Minibinder variants against the small subunit of anthranilate 1,2-dioxygenase

A tyrosine on a strand, just past a largely hydrophobic loop, marks this site on the target, the small subunit of bacterial anthranilate 1,2-dioxygenase. Every structure and outcome here is a model's prediction, not an experimental finding.

Target sequence: MLNPASANAPSRDDLIDALLLKAEVEAFNEAYASALDEQRLADWAEMFTVNGFYNIISRENYDRKLPVGLIYCENRGMIRDRAFALEKTAMFAPRYLRHMVGNIKVAEAADGSIDATANYVVFQVLFDRPDATIHQVGRYIDRFVREEGGLKLASRVCIYDSLLIDNALCIPV

Starting minibinder, 80 residues: SPYENATPAEKNNSLYIIEAIQNGKYDILKDFLKKQSKEELKKLKDLTIEMIGMGGYPPKPRKAMSELAVEYIDEEIAQQ

This is the structural model for those sequences.
Amino acid sequence: MLNPASANAPSRDDLIDALLLKAEVEAFNEAYASALDEQRLADWAEMFTVNGFYNIISRENYDRKLPVGLIYCENRGMIRDRAFALEKTAMFAPRYLRHMVGNIKVAEAADGSIDATANYVVFQVLFDRPDATIHQVGRYIDRFVREEGGLKLASRVCIYDSLLIDNALCIPV
Amino acid sequence: SPYENATPAEKNNSLYIIEAIQNGKYDILKDFLKKQSKEELKKLKDLTIEMIGMGGYPPKPRKAMSELAVEYIDEEIAQQ
């Protein structure tokens, strides 16, 4: 007779909980992408915790442990200020954006927060051009916490792979 | 031009200087500049001025950005 699974093997409930956690982060990323793609920047800012960190940084500078990126916000107040400024100014040529977010990995930390990574591609279509082009490609490194109303971002670091800079890189991703 | 002759690493260093100034992170900027040699700082100054001219960096106007970049870089050169 074969030995039963060890007491340390994940239970069926443990596996279901892991799948539900991944689905919860997927749903968050869908709402996040929708807020940015639909230019609902105030809604986007509210997806962060009060002390939420948001940084868009080049892969090379991230690997060199340089902390400041193109958009660097140390809390939700700074994220709200960025959202307000972008809604009130025409900083760049009008365009549509489209997020594609995938390859999501999640793990619950010992303190109950959630570590996650994902890949992102943000496509753009300028109003005066027929072509879709890539605005940015990279990955998210995330920490989520649970608050009333669901998950919030305590931290999102967007690490982009481009070496060359477009003046429109001030757009949140 | 400085941009056309710069390596990708030099361009990322100039971008970092610009973003530190844009975000008001002057202590972080100073620490970064201390890690560069005098020769690197001279190249970064010219490159950073050109790269500021190439972009839009709210809320600061380009002239103020350039003046701050020159001020911090020249101060570090003088200290070395």
């Amino acid at each position: 007779m074969l030995n039963p699974a060890s007491a340390n093997a994940p239970s069926r409930d443990d596996l279901i909980d892991a799948l539900l956690l991944k689905a919860e982060v997927e749903a968050f990323n869908e709402a996040y992408a929708s807020a940015l793609d639909e230019q609902r920047l105030a809604d986007w800012a509210e997806m962060f915790t009060v002390n939420g960190f948001y940084n868009i940084i080049s892969r090379e500078n991230y690997d060199r442990k340089l902390p400041v990126g193109l958009i660097y916000c140390e809390n939700r107040g700074m994220i709200r200020d960025r959202a307000f400024a972008l809604e009130k100014t025409a900083m760049f040529a009008p365009r549509y954006l489209r997020h594609m977010v995938g390859n999501i990995k999640v793990a619950e930390a010992a303190d109950g927060s959630i570590d996650a990574t994902a890949n992102y591609v943000v496509f753009q279509v300028l109003f005066d051009r027929p072509d879709a082009t890539i605005h940015q490609v990279g990955r998210y490194i995330d920490r989520f916490v649970r608050e009333e109303g669901g998950l919030k971002l305590a931290s999102r670091v967007c690490i982009y792979d481009s070496l060359l800079i477009d003046n429109a890189l001030c757009i949140p991703v | 031009s400085p941009y056309e002759n710069a390596t990708p690493a030099e361009k990322n260093n100039s971008l970092y200087i610009i973003e530190a100034i844009q975000n008001g992170k002057y202590d972080i900027l100073k620490d970064f500049l201390k890690k560069q040699s005098k020769e690197e700082l001279k190249k970064l100054k010219d490159l950073t001025i050109e790269m500021i001219g190439m972009g839009g960096y709210p809320p600061k106007p380009r002239k103020a950005m350039s003046e701050l970049a020159v001020e911090y870089i020249d101060e570090e050169i003088a200290q070395q």

The binder's first helix supplies most of the interface, running from target L163, L164 and E60, along the L66 to L70 stretch, to that tyrosine, Y72. Each variant is compared with the reference, the best design so far, which at first is the starting sequence.

Q: If the reference acquires K25->L, in the loop after the first helix, which way would binding move?

A: Downward, the model predicts. Binder K25 lies against target V68 and Y72 and forms a salt bridge with E74. The variant cannot be placed reliably, but leucine has no charge to offer E74, which may explain the decline.

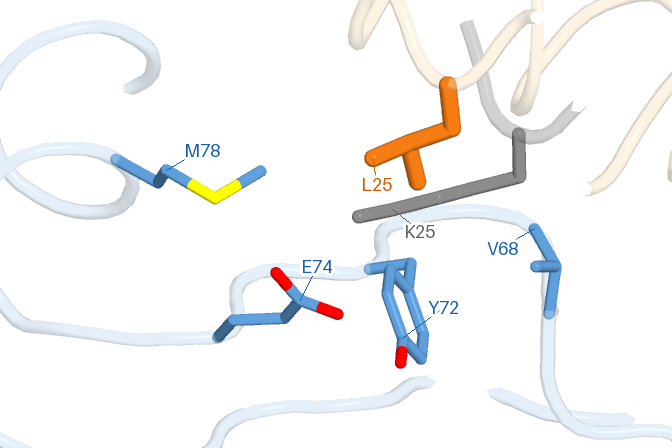
K25->L beside target V68, Y72 and E74, with the old side chain gray, the new one orange and target residues blue. Dashes in these pictures mark polar contacts in a single prediction; a bond that most other predictions lack is treated as absent in the text.

Q: Does N23->E, in the first helix, weaken or strengthen binding?

A: It weakens predicted binding. Binder N23 rests against target Y72, while the variant's position is uncertain. Glutamate is longer, charged and unable to donate a side-chain hydrogen bond, and any of these could count against it.

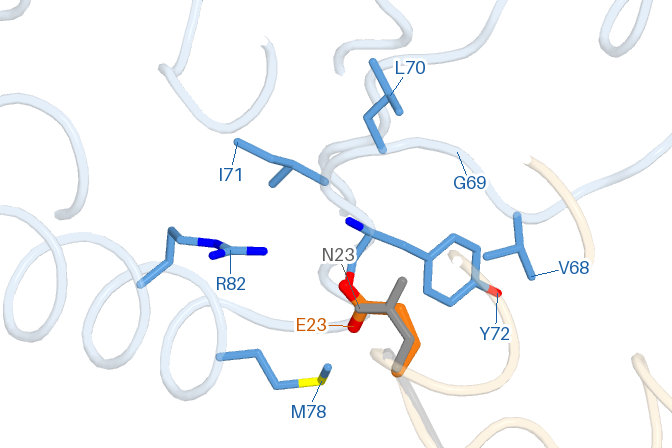
N23->E, with the variant laid onto the earlier design's pose, near target G69, L70 and Y72.

Q: If you tried Q22->E in the same helix, what would you anticipate?

A: A decline in modelled binding. Binder Q22 only grazes target L70, R82 and C170, and the variant has no dependable placement. The contacts do not explain the loss, though a nearby arginine is evidently no guarantee that an acid will help.

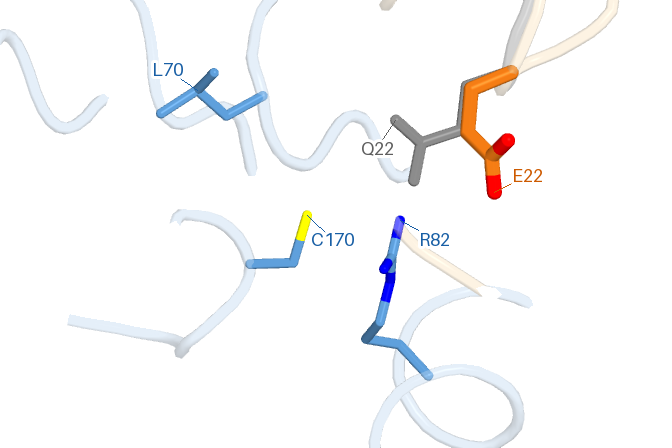
Q22->E with target L70, R82 and C170.

Q: How does P8->N change binding?

A: It erodes computed binding. Binder P8, early in the first helix, touches target L163. With no trustworthy structure for the variant, one can only infer that proline's nonpolar ring or its rigidity serves better than a flexible amide.

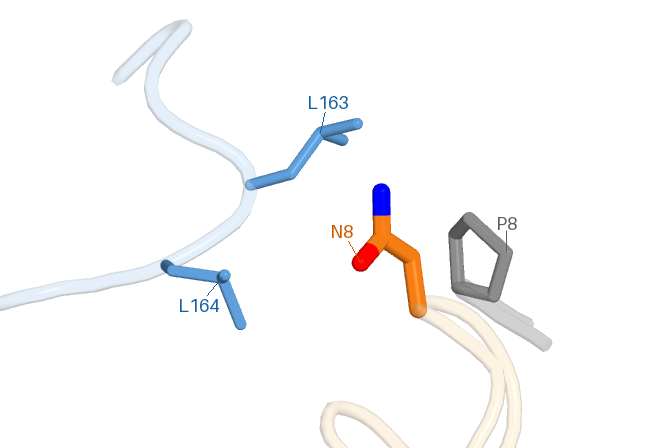
P8->N next to target L163 and L164.

Q: Suppose the reference takes K25->M in its loop. Where does binding go?

A: Most likely down, by the prediction, and the variant's contacts are unresolved. Methionine could mimic the way lysine's chain lies along target V68 and Y72, but like leucine it cannot pair with E74. Both results suggest that the positive charge matters.

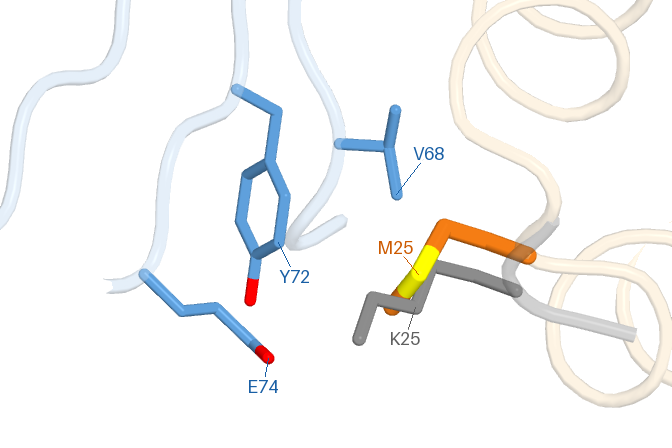
K25->M alongside target V68, Y72 and E74.

Q: Is binding weaker or stronger with N13->G in the first helix?

A: Weaker, as modelled. Binder N13 hydrogen-bonds to target R64, and the variant finds no convincing fit. Glycine has no side chain to make that bond and may also loosen the helix.

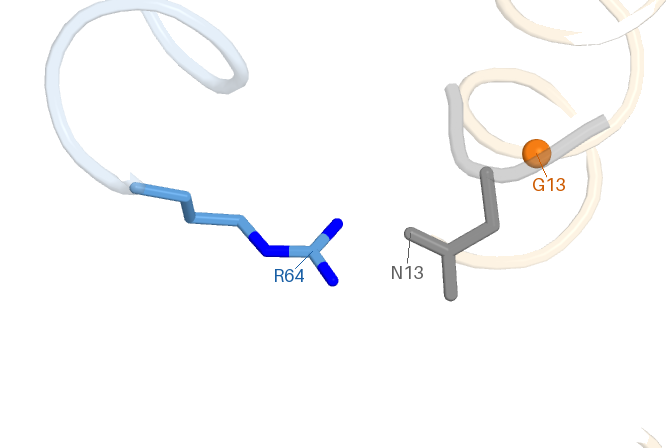
N13->G opposite target R64.

Q: What would you expect from N13->W?

A: A fall in predicted binding, again without a reliable picture of the complex. Tryptophan is bulky and lacks a side-chain oxygen to accept a hydrogen bond from target R64. That missing acceptor, shared with glycine, is a plausible cause.

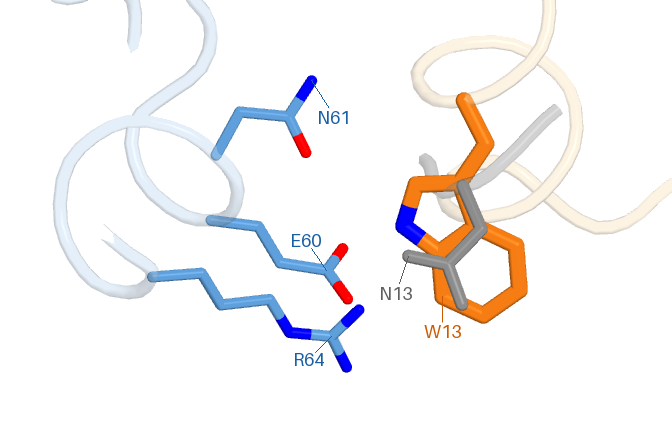
N13->W near target E60, N61 and R64.

Q: Briefly, what does E19->A in the first helix do to binding?

A: It boosts predicted binding greatly. Binder E19 lies against target G69 and L70, and alanine keeps those contacts while adding V68. Nearby, binder Q22 gains a hydrogen bond to the backbone of target L70, and binder N23 to the backbones of L70 and Y72, although binder I28 loses touch with target P67.

The likely explanation is that a small nonpolar side chain spares the cost of burying a charge and lets the helix settle within bonding reach of the strand. This variant becomes the reference.

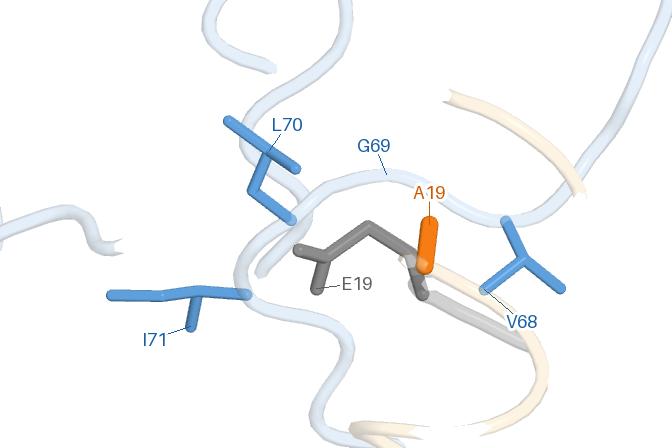
E19->A facing target V68, G69 and L70.

Q: If this reference acquires Y16->W, in which direction would binding move?

A: Sharply downward, in the model. Binder Y16, midway along the first helix, covers target L66, P67 and V68. The variant cannot be positioned with confidence, perhaps because the larger fused rings do not fit against this loop.

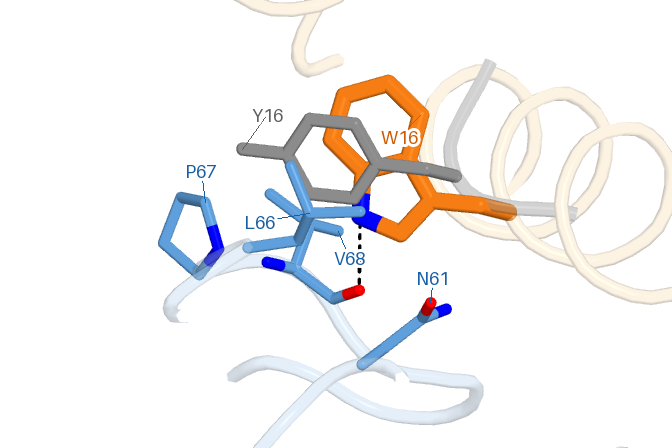
Y16->W by target L66, P67 and V68.

Q: Does Y3->F, in the binder's opening loop, weaken or strengthen binding?

A: Neither; predicted binding is about steady. Binder Y3 hydrogen-bonds to the backbone of target I165, whereas phenylalanine, lacking the hydroxyl, makes no lasting contact. That bond seems to contribute little, and the reference keeps Y3.

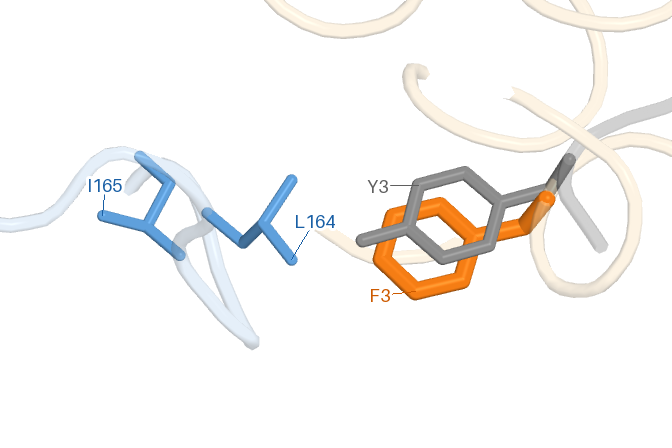
Y3->F with target L164 and I165.

Q: If you tried L15->R in the first helix, what outcome would you anticipate?

A: A large decline in computed binding. Binder L15 nestles against target L70 and I165. Arginine trades those contacts for a hydrogen bond to the backbone of target L163, probably poor compensation for putting a charge in a hydrophobic patch.

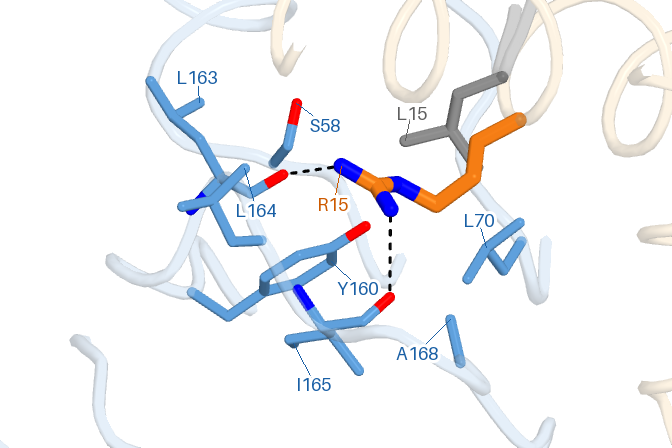
L15->R among target L70, Y160, L163 and I165.

Q: In short, how does N12->R in that helix affect binding?

A: It erodes predicted binding severely. Binder N12 hydrogen-bonds to target S58 and E60, and through its own backbone to N61. Arginine touches target E60, N61 and R64 and forms a salt bridge with E60, but loses those hydrogen bonds and brings its charge close to the positive R64. These costs appear to outweigh the new ion pair.

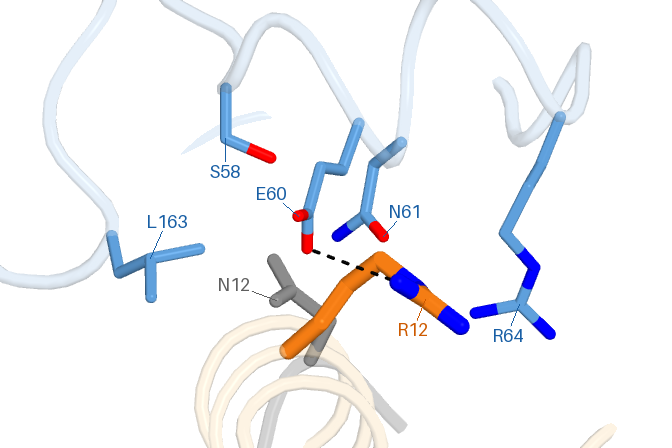
N12->R amid target S58, E60, N61 and R64.

Q: Were the reference to take F32->V in its second helix, which way would binding go?

A: Far down, according to the prediction. Binder F32 only brushes target R64 and L66, and valine holds no stable contact. Binder L15 also loses target I165, and binder Y16 loses target P67, so the ring may help by holding the first helix in position.

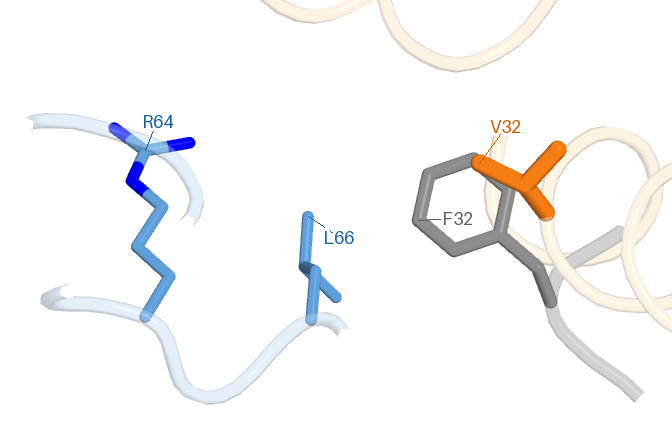
F32->V near target R64 and L66.

Q: Does F32->M strengthen or weaken binding?

A: It weakens modelled binding. Methionine also fails to keep the ring's light contact with target R64 and L66. The binder shifts, and its N23 loses both contact with target V68 and the bond to the L70 backbone. The penalty is milder than valine's, possibly because methionine fills more of the ring's space.

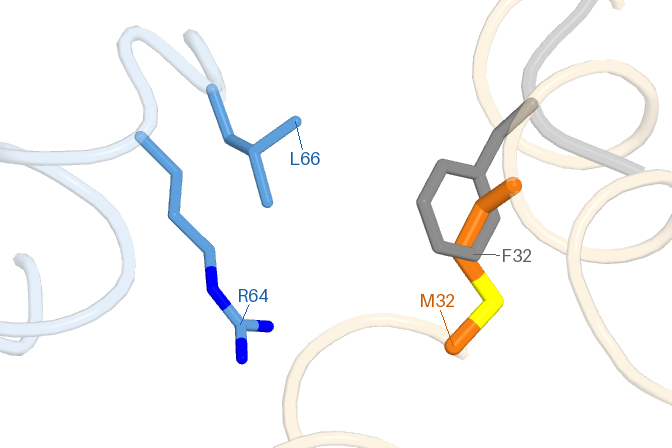
F32->M beside target R64 and L66.

Q: What would you anticipate from N13->S in the first helix?

A: An improvement in predicted binding. Serine keeps asparagine's hydrogen bond to target R64. Elsewhere, binder Q22 gains contact with target L169 and binder M54 with target L164, while binder L15 loses target I165. Unlike glycine or tryptophan, serine offers a side-chain oxygen, and its shorter reach may let the binder seat differently. This variant, which retains A19, becomes the reference.

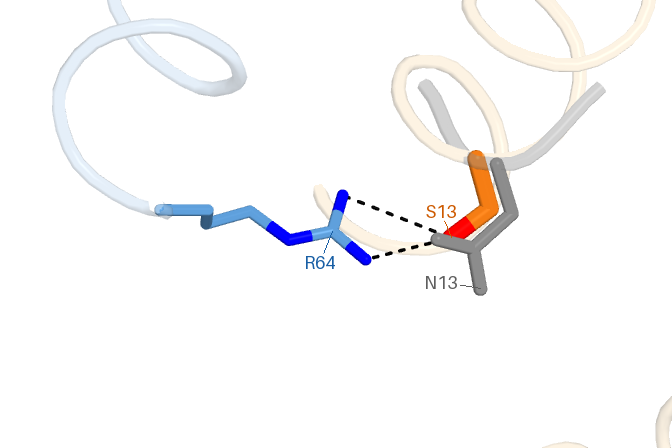
N13->S opposite target R64.

Q: Put briefly, how does N12->Q change binding?

A: It reduces computed binding. Glutamine keeps the bonds to target S58 and N61 and adds one to the L163 backbone, but now touches E60 without hydrogen-bonding to it. Binder Q22 and M54 lose target L169 and L164, and binder G55 loses its backbone bond with target A168. The extra methylene may nudge the binder out of register.

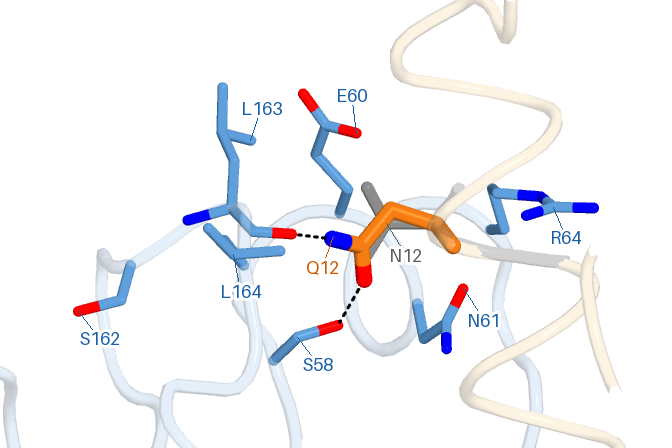
N12->Q with target S58, E60, N61 and L163.

Q: Imagine N23->T in the reference. Where would binding head?

A: Steeply downward, the model says. In this reference, binder N23 lies against target V68 and Y72 and hydrogen-bonds to the backbones of G69, L70 and Y72. Threonine merely skims L70, and binder Q22 loses target L169. The short, branched side chain apparently cannot reproduce the amide's network.

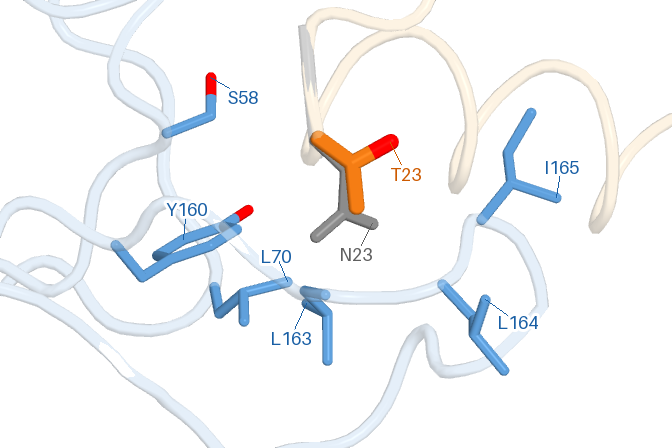
N23->T, with the old binder laid onto the new pose, showing target S58, L70, Y160 and I165.

Q: Is binding stronger or weaker with N23->M?

A: Much weaker, as predicted. Methionine preserves the contacts with target V68 and Y72 but makes none of the backbone hydrogen bonds. Taken with glutamate and threonine, this suggests a need for an amide that both donates and accepts at the proper distance.

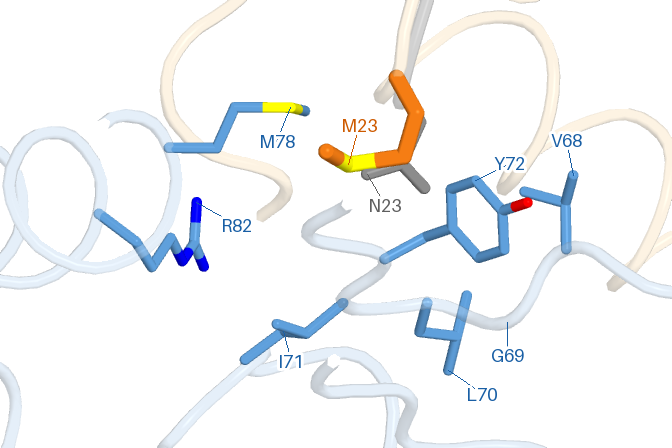
N23->M against target V68, G69, L70 and Y72.

The best design overall carries the replacements E19->A and N13->S. It is predicted to bind far better than the start, and its interface is modelled with confidence.

Final sequence: SPYENATPAEKNSSLYIIAAIQNGKYDILKDFLKKQSKEELKKLKDLTIEMIGMGGYPPKPRKAMSELAVEYIDEEIAQQ

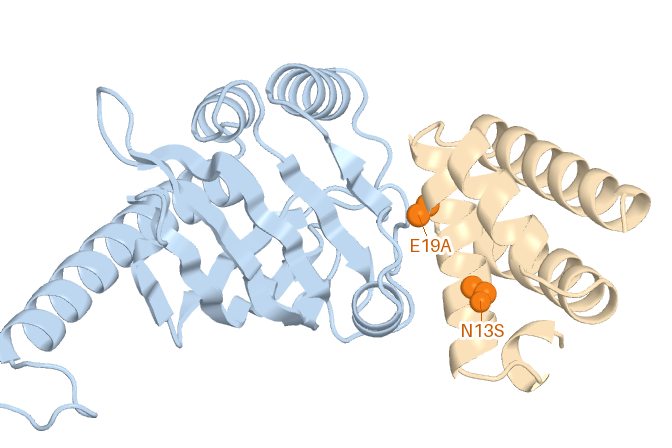
The whole final complex, with the target pale blue, the binder pale orange and the side chains from E19->A and N13->S as orange spheres.

The predictions favor a helix that lies close along target L66 to Y72 and bonds to its backbone. On the binder, that means a small nonpolar alanine at 19, the source of the largest gain, with neutral amides at Q22 and especially N23. Binder L15 supplies a hydrophobic side chain for target L70 and Y160, and binder Y16 a ring for the L66 to V68 loop, apparently supported by binder F32.

Around this core, they favor asparagine at binder position 12 for target S58 and E60, a small hydrogen-bond acceptor at 13 for target R64, and a positive charge at 25 for target E74. The hydroxyl of binder Y3 looks dispensable. In the binder, the predictions argue against acids at 19, 22 and 23, arginine at 12 or 15, tryptophan at 13 or 16, and giving up the rings of P8 or F32. They also disfavor replacements that keep a contact but sacrifice its hydrogen bonds, even one as modest as N12->Q.